# Side-chain swaps in a minibinder against a rhodanese domain

The target is a rhodanese domain-containing protein from Pomacea canaliculata.

Target sequence: MIRAKFPTVEYITTNTLTKWLGRADERKIILMDCRAPEEYNVSHLEGAHCVDWKNGDPCQLLSSLPSDKPHTVVCYCSVGYRSSVMAQKLQQYLATAESAFPVGSISVYNLEGSLFKWANEGRPMVDSRGQATRMCHPFSATWGLLLEKQLRNWGSSEK

Starting binder: QDFEEEEEFGGLEVSEEFLELLERLFQEIKELYKNSSSPEEVRKKAKEYKKELKKLDPSEEAVEDAYMALQYLIEFLEQ

Predicted structure:
Amino acid sequence: MIRAKFPTVEYITTNTLTKWLGRADERKIILMDCRAPEEYNVSHLEGAHCVDWKNGDPCQLLSSLPSDKPHTVVCYCSVGYRSSVMAQKLQQYLATAESAFPVGSISVYNLEGSLFKWANEGRPMVDSRGQATRMCHPFSATWGLLLEKQLRNWGSSEK
Amino acid sequence: QDFEEEEEFGGLEVSEEFLELLERLFQEIKELYKNSSSPEEVRKKAKEYKKELKKLDPSEEAVEDAYMALQYLIEFLEQ
């Protein structure tokens, strides 16, 4: 379904990403959270950048990365659709003559199962204060059914 | 606001009855998958479930969104 719509987008498993993050001193990982800020504020992967999947400019999003070193970009959202769009945009930009990056210097992946699979597997996340949390914003009443019920947090309350 | 962003994926308002039915149908898909139904058989069942959701007279967009979620559940379980 999602993979078929974005056939050029490459995937990384939650297990592989966990291993890569555990060895961050060997690999620079750029995490792009392709959800809305209200979803990001409930929880996200530690160090992830909240990016605008629909209107974000790939050139601007990558502008802070040194062009003399390889980087790995991992995109995720709730279920993998929004992050597939973002990953495809990044790949297309990197293939253009406008890209400042040598061919093959930036690897772009979509997280398989995205944040819902990550959260359902009990993998680490942080809230907006940087505190460890198991909770995850369910995105919508319908799609939130993919997230285990005890993990759902709509983040709608204010202090 | 200036202009609201287009509704692309999820975020639709639905009745509690619709959500309760959808939750039951999610569980039925999980059970079918666990009991060795082929992915094709499970997808055919999801088409039947789409008709059940329509009986609650929701918007066309809500039915299509729920149907896409049911189909994705099958893919999600395979991952």

All structures are predicted and all outcomes come from comparing modelled interfaces, so nothing here is measured.

## The binder's first and fourth helices

The first step puts phenylalanine in place of Glu6, valine in place of Tyr72 and aspartate in place of Glu75, and the design ranks higher. Glu6, in helix 1, has no stable contact, whereas the phenylalanine lies against target Tyr81, Arg82 and Trp143, a plausible source of the gain. In helix 4, Val72 gives up the tyrosine's hydrogen bond to the target Val79 backbone but still meets target Ile2, Trp143 and Leu146. Asp75 keeps the hydrogen bond to the target Met1 backbone. The swaps share the credit and form the new baseline.

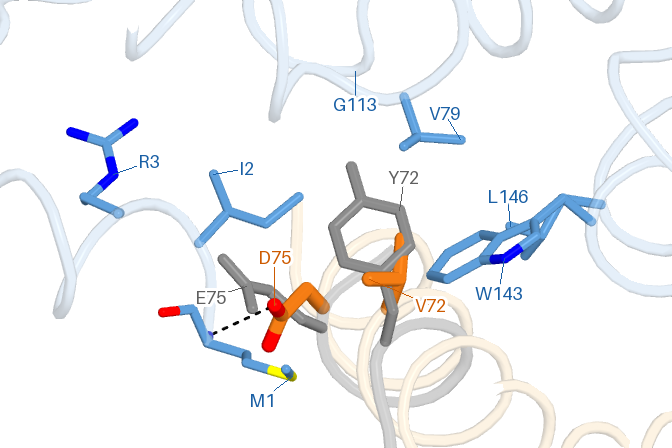
Valine in place of Tyr72 and aspartate in place of Glu75 near target Met1, Val79 and Trp143, with old side chains gray, new ones orange and target residues blue. The close-ups each come from a single predicted structure, whose polar contacts are dashed; some don't hold up in repeat predictions, and the text doesn't count them.

Next, helix 4 takes leucine in place of Met68, valine in place of Ala69, leucine in place of Val72 and isoleucine in place of Leu73. Predicted affinity is far lower, and no reliable binding pose emerges. The original residues cover target Trp143 and Leu146. All the replacements are hydrophobic too, which suggests that shape matters as well as oiliness.

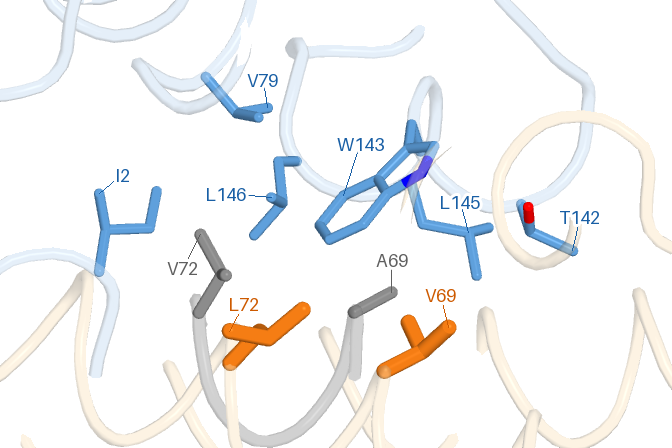
Leucine in place of Val72 and valine in place of Ala69, near target Trp143 and Leu146.

With alanine in place of Glu4, histidine in place of Gly11, arginine in place of Lys34 and methionine in place of Phe76, the design is a better predicted binder. Phe76, in helix 4, rests on target Val79, Gly113, Phe116 and Leu146, yet neither the methionine nor any other new side chain holds a lasting contact. The contacts therefore do not explain the gain. All four swaps enter the baseline.

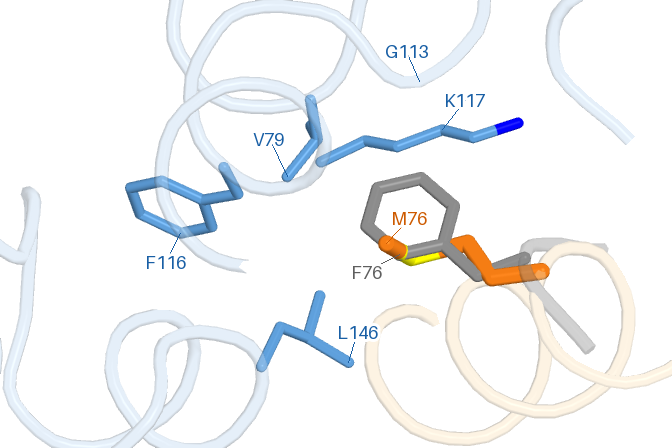
Methionine in place of Phe76, near target Val79, Gly113, Phe116 and Leu146.

Alanine in place of Glu5, aspartate in place of Gln27 and glycine in place of Ala66 leave the ranking about level. Ala5 adds a contact with target Phe139, position 27 stays off the target, and position 66 only grazes target Thr142 in either form. These positions seem peripheral, and the baseline stands.

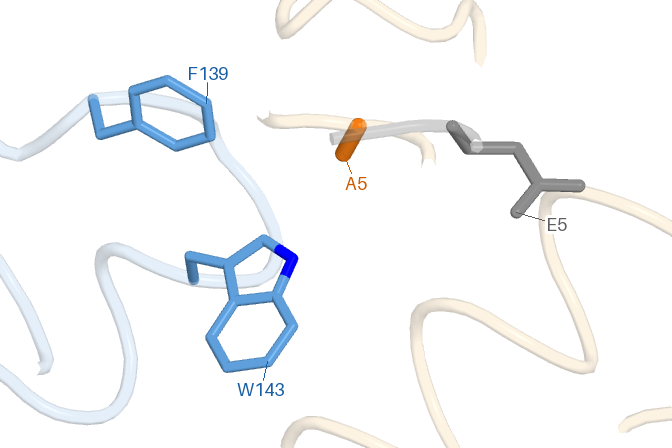
Alanine in place of Glu5, near target Phe139 and Trp143.

Predicted affinity is about the same with serine in place of Gln1, asparagine in place of Asp65 and alanine in place of Glu78. Positions 1 and 78 have little or no contact before or after. Asn65, in helix 4, keeps the aspartate's hydrogen bond to target Trp143 but not its packing, so a negative charge appears dispensable for that bond. The swaps are not kept.

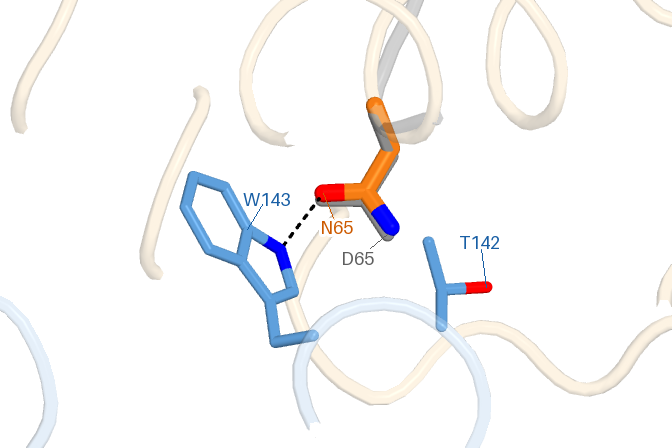
Asparagine in place of Asp65, near target Thr142 and Trp143.

## Around target Leu145 and Leu146

Leucine in place of Phe9, glycine in place of Phe26 and valine in place of Leu73 make a much poorer predicted binder, with no dependable pose. Phe9 has no regular contact, but Phe26, in helix 2, covers target Leu145 and Leu146, and Leu73 also meets that second leucine. Shrinking both probably strips away hydrophobic packing, and glycine may loosen the helix.

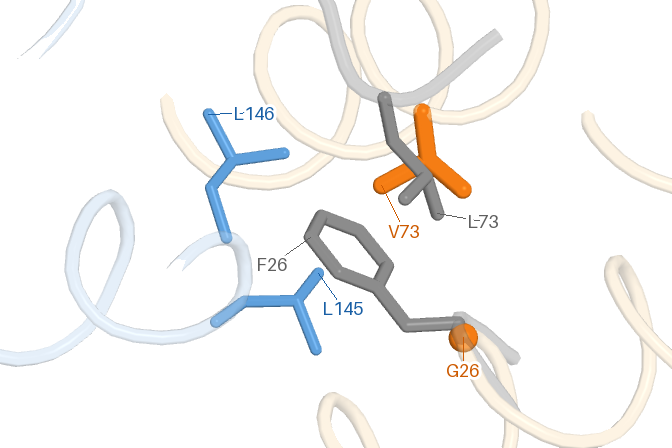
Valine in place of Leu73 and glycine in place of Phe26, near target Leu145 and Leu146.

The next step has methionine in place of Glu7, leucine in place of Gly10 and tyrosine in place of Phe26, and it ranks far lower. Tyr26 still covers both target leucines, though it brings a polar hydroxyl to an oily patch. Met7 exchanges a salt bridge with target Lys54 for packing on target Trp53 and Tyr81, while Leu10 loses the loop's backbone hydrogen bond to target Ser140. Binder Phe6 also leaves target Arg82 and Phe139, so the cost may lie largely in this N-terminal stretch.

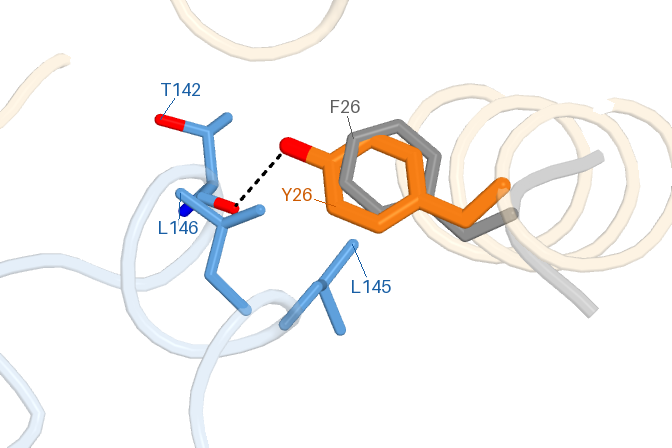
Tyrosine in place of Phe26, near target Thr142, Leu145 and Leu146.

## Around target Phe139 to Trp143

Leucine in place of Phe6, leucine in place of Gly10, tyrosine in place of Glu23 and isoleucine in place of Met68 give a far lower predicted affinity. The complex is too uncertain for new contacts to be read. In the baseline, Phe6 and Met68 both lie on target Trp143, Gly10 bonds to target Ser140 and Glu23 leans on target Leu145. Any of these could be disturbed.

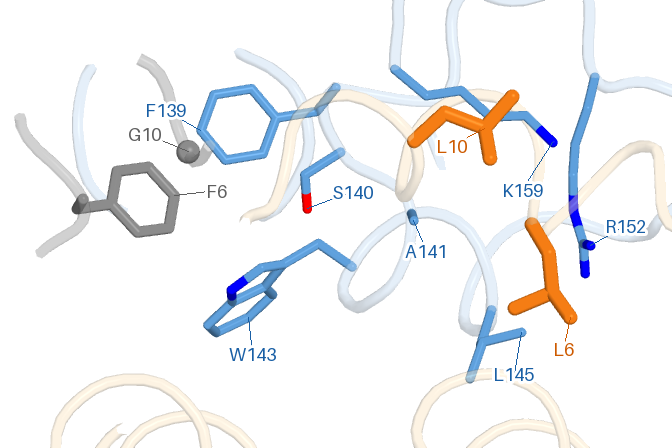
Leucine in place of Phe6 and of Gly10, with the variant laid onto the earlier design's pose, near target Phe139, Ser140 and Trp143.

With tryptophan in place of Phe6, tryptophan in place of Glu7, leucine in place of Ala69 and isoleucine in place of Leu73, the design ranks much lower and has no credible pose. Larger side chains at positions 6 and 69 may crowd target Trp143, and tryptophan cannot make Glu7's salt bridge to target Lys54.

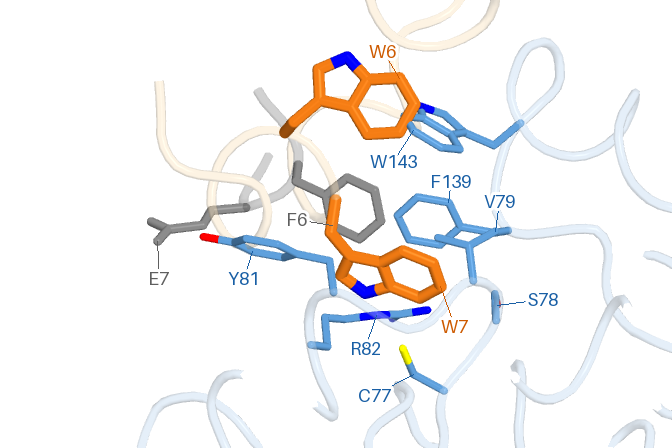
Tryptophan in place of Phe6 and of Glu7, with the variant laid onto the earlier design's pose, near target Tyr81, Arg82 and Trp143.

Isoleucine in place of Leu19, tyrosine in place of Gln71 and glutamate in place of Gln79 yield a comparable predicted binder. Ile19, in helix 2, keeps target Ala141 and adds target Thr142, and Tyr71 meets target Met1 as the glutamine does. Glu79, at the binder's C-terminus, loses a hydrogen bond to target Lys117 and sits near the like charge of target Glu112. Small gains and losses may cancel, and the baseline is unchanged.

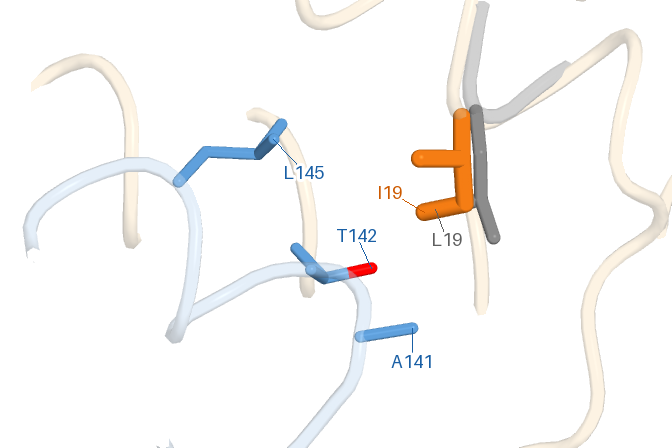
Isoleucine in place of Leu19, near target Ala141, Thr142 and Leu145.

A step with glutamate in place of Gly10, asparagine in place of His11, alanine in place of Pro39 and glutamine in place of Asp65 ranks lower. Positions 11 and 39 remain out of contact. Glu10 touches target Phe139 but forfeits the backbone bond to target Ser140, perhaps because the loop needs glycine's flexibility. The longer Gln65 still lies on target Trp143, but its hydrogen bond moves to target Thr142.

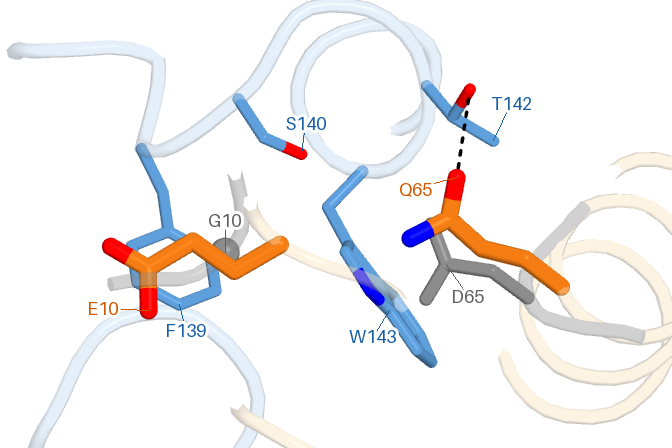
Glutamine in place of Asp65 and glutamate in place of Gly10, near target Phe139, Ser140, Thr142 and Trp143.

Tyrosine in place of Phe3, asparagine in place of Phe6 and glutamate in place of Leu19 lower the predicted affinity. Phe3, in the binder's opening loop, nestles against target Met1, Ile2, Lys5 and Tyr81, while Phe6 spans target Tyr81, Arg82, Phe139 and Trp143. Neither replacement holds a contact, and Glu19 only brushes target Ala141 and Lys159. Lost nonpolar packing is the likely cause.

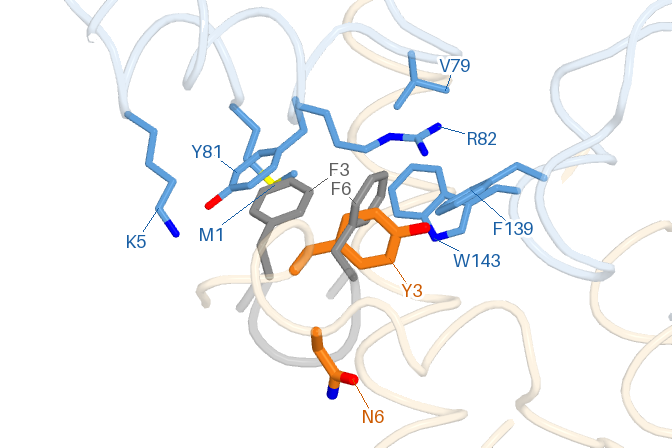
Tyrosine in place of Phe3 and asparagine in place of Phe6, near target Met1, Lys5, Tyr81 and Trp143.

The design with leucine in place of Phe6, methionine in place of Leu19 and glycine in place of Asp65 is a far poorer predicted binder. Leu6 keeps target Tyr81 and Trp143, gaining a backbone hydrogen bond to the latter, but misses target Arg82 and Phe139. Gly65 loses all hold on target Trp143. Met19 reaches further, to target Thr142 and Leu145, and binder Phe9 joins the interface, but these additions apparently do not compensate.

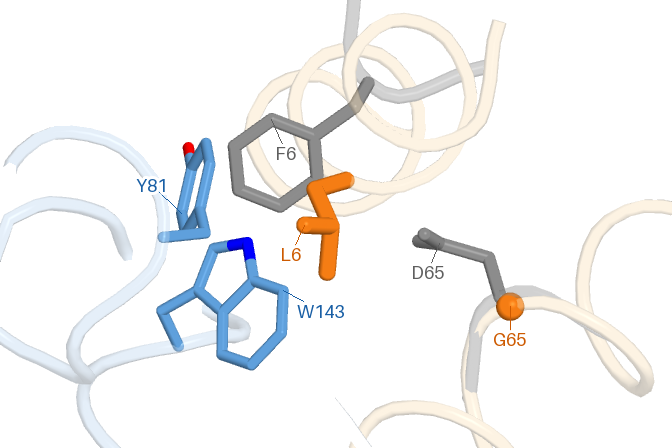
Leucine in place of Phe6 and glycine in place of Asp65, with the old binder laid onto the new pose, near target Tyr81 and Trp143.

## Where the binder's second and fourth helices meet the target

Leucine in place of Gly10, tyrosine in place of Val72 and threonine in place of Met76 produce a lower-ranking design. The restored Tyr72 matches the valine's packing partners and regains its bond to the target Val79 backbone, while position 76 stays out of contact. Leu10 trades the target Ser140 bond for contact with target Phe139, and binder Phe6 and Asp65 lose some packing. The loop swap is a plausible cause, though it is not isolated.

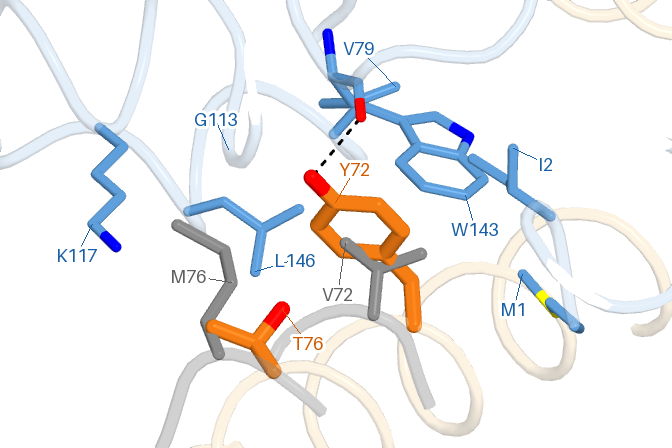
Tyrosine in place of Val72 and threonine in place of Met76, near target Ile2, Val79, Trp143 and Leu146.

Predicted affinity is much lower with glutamine in place of His11, arginine in place of Glu23, proline in place of Phe26 and aspartate in place of Gln71. No pose can be trusted. Proline removes the ring covering target Leu145 and Leu146 and, lacking a backbone NH, probably distorts helix 2. The baseline contacts of Glu23 with target Leu145 and Gln71 with target Met1 are also at stake.

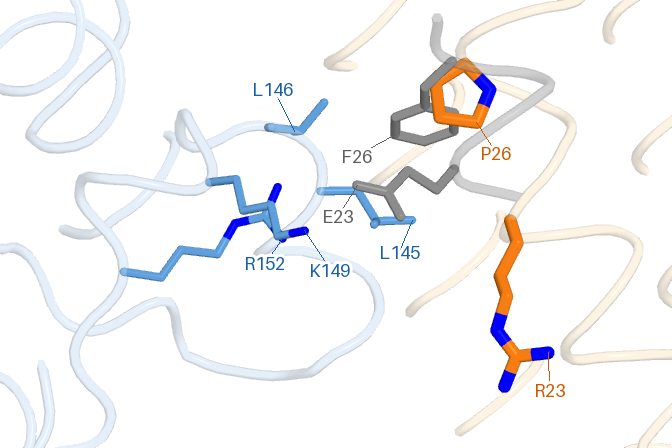
Proline in place of Phe26 and arginine in place of Glu23, near target Leu145, Leu146 and Lys149.

Asparagine in place of Asp2, proline in place of Glu23, threonine in place of Val72 and methionine in place of Leu73 give a poorer predicted binder. Position 2 stays free, and Pro23 and Met73 keep their respective partners, target Leu145 and Leu146. Thr72 is valine-sized but polar, and it loses target Ile2 and Val79. Proline may also strain helix 2, where Leu19 leaves target Ala141.

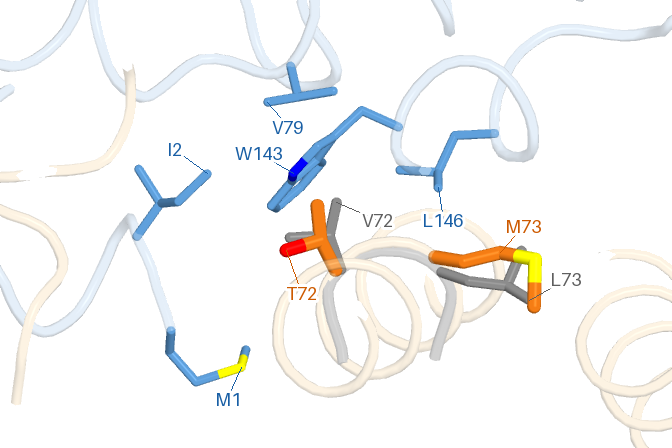
Threonine in place of Val72 and methionine in place of Leu73, near target Ile2, Val79, Trp143 and Leu146.

With valine in place of Phe26, asparagine in place of Asp65, glycine in place of Ala66 and methionine in place of Gln71, the design ranks lower. Val26 scarcely reaches target Leu145 and Leu146, and Met71 retains target Met1. This time Asn65 makes no bond to target Trp143, and Gly66 is out of contact. Those two swaps appear separately in earlier neutral steps, which points tentatively to the lost ring at position 26.

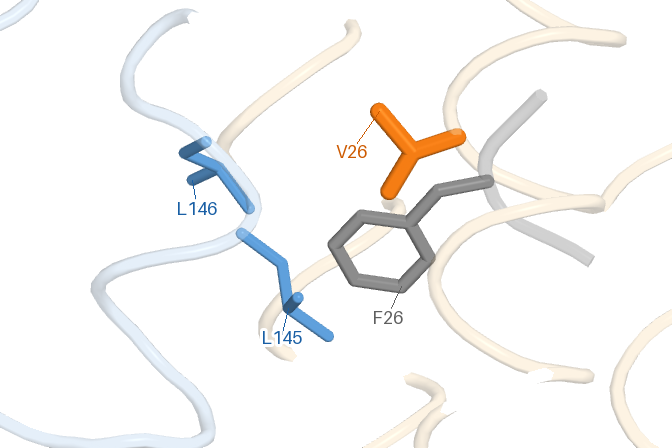
Valine in place of Phe26, near target Leu145 and Leu146.

Asparagine in place of Phe6, aspartate in place of Leu22, glycine in place of Ala69 and serine in place of Val72 rank far lower, leaving the pose unresolved. Phe6, Ala69 and Val72 surround target Trp143 in the baseline, and Leu22 lies on target Leu145. Making them polar or smaller probably removes much of the hydrophobic interface.

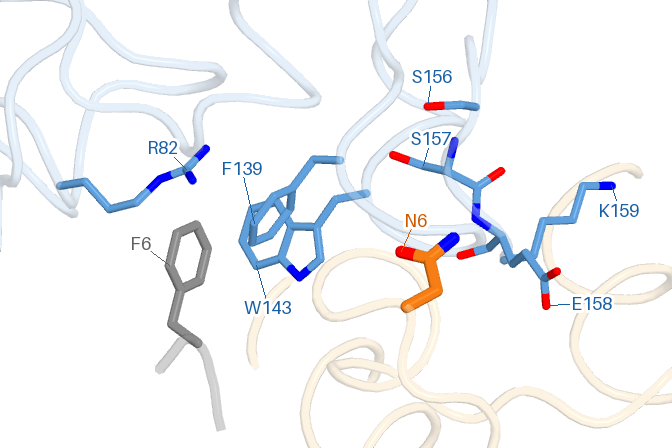
Asparagine in place of Phe6, with the variant laid onto the earlier design's pose, near target Arg82, Phe139 and Trp143.

## The interface as a whole

The best design is the baseline from the third step, carrying Ala4, Phe6, His11, Arg34, Val72, Asp75 and Met76. It ranks higher than the start, and its interface is predicted with confidence.

Final binder: QDFAEFEEFGHLEVSEEFLELLERLFQEIKELYRNSSSPEEVRKKAKEYKKELKKLDPSEEAVEDAYMALQVLIDMLEQ

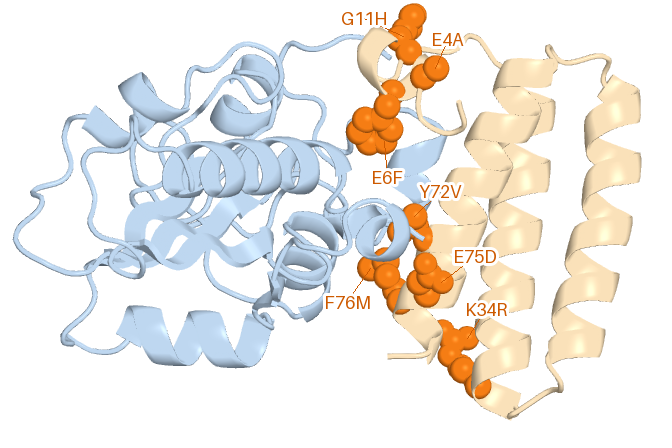
The whole final complex, with the target pale blue, the binder pale orange and side chains that differ from the start as orange spheres.

Because swaps come in groups, preferences at single positions are inferences. The predictions favor close nonpolar packing around target Trp143, Leu145 and Leu146. On the binder, that means phenylalanine at 6 and 26, methionine at 68, a small alanine at 69, valine at 72, and leucine at 22 and 73. Phe3 extends the cover to the target's N-terminus and Tyr81, and leucine or isoleucine suits position 19.

The favored polar contacts pair binder Glu7 with target Lys54, Lys30 with target Glu148, the Gly10 backbone with target Ser140, Asp75 with the target Met1 backbone and Gln79 with target Lys117. Position 65 appears to suit a short hydrogen-bond acceptor for target Trp143, while position 76 needs no direct contact.

The predictions disfavor replacing Phe6, Gly10 or Phe26, making the hydrophobic positions polar, resizing Ala69 and placing proline in helix 2. Extra contacts alone do not ensure a higher predicted affinity.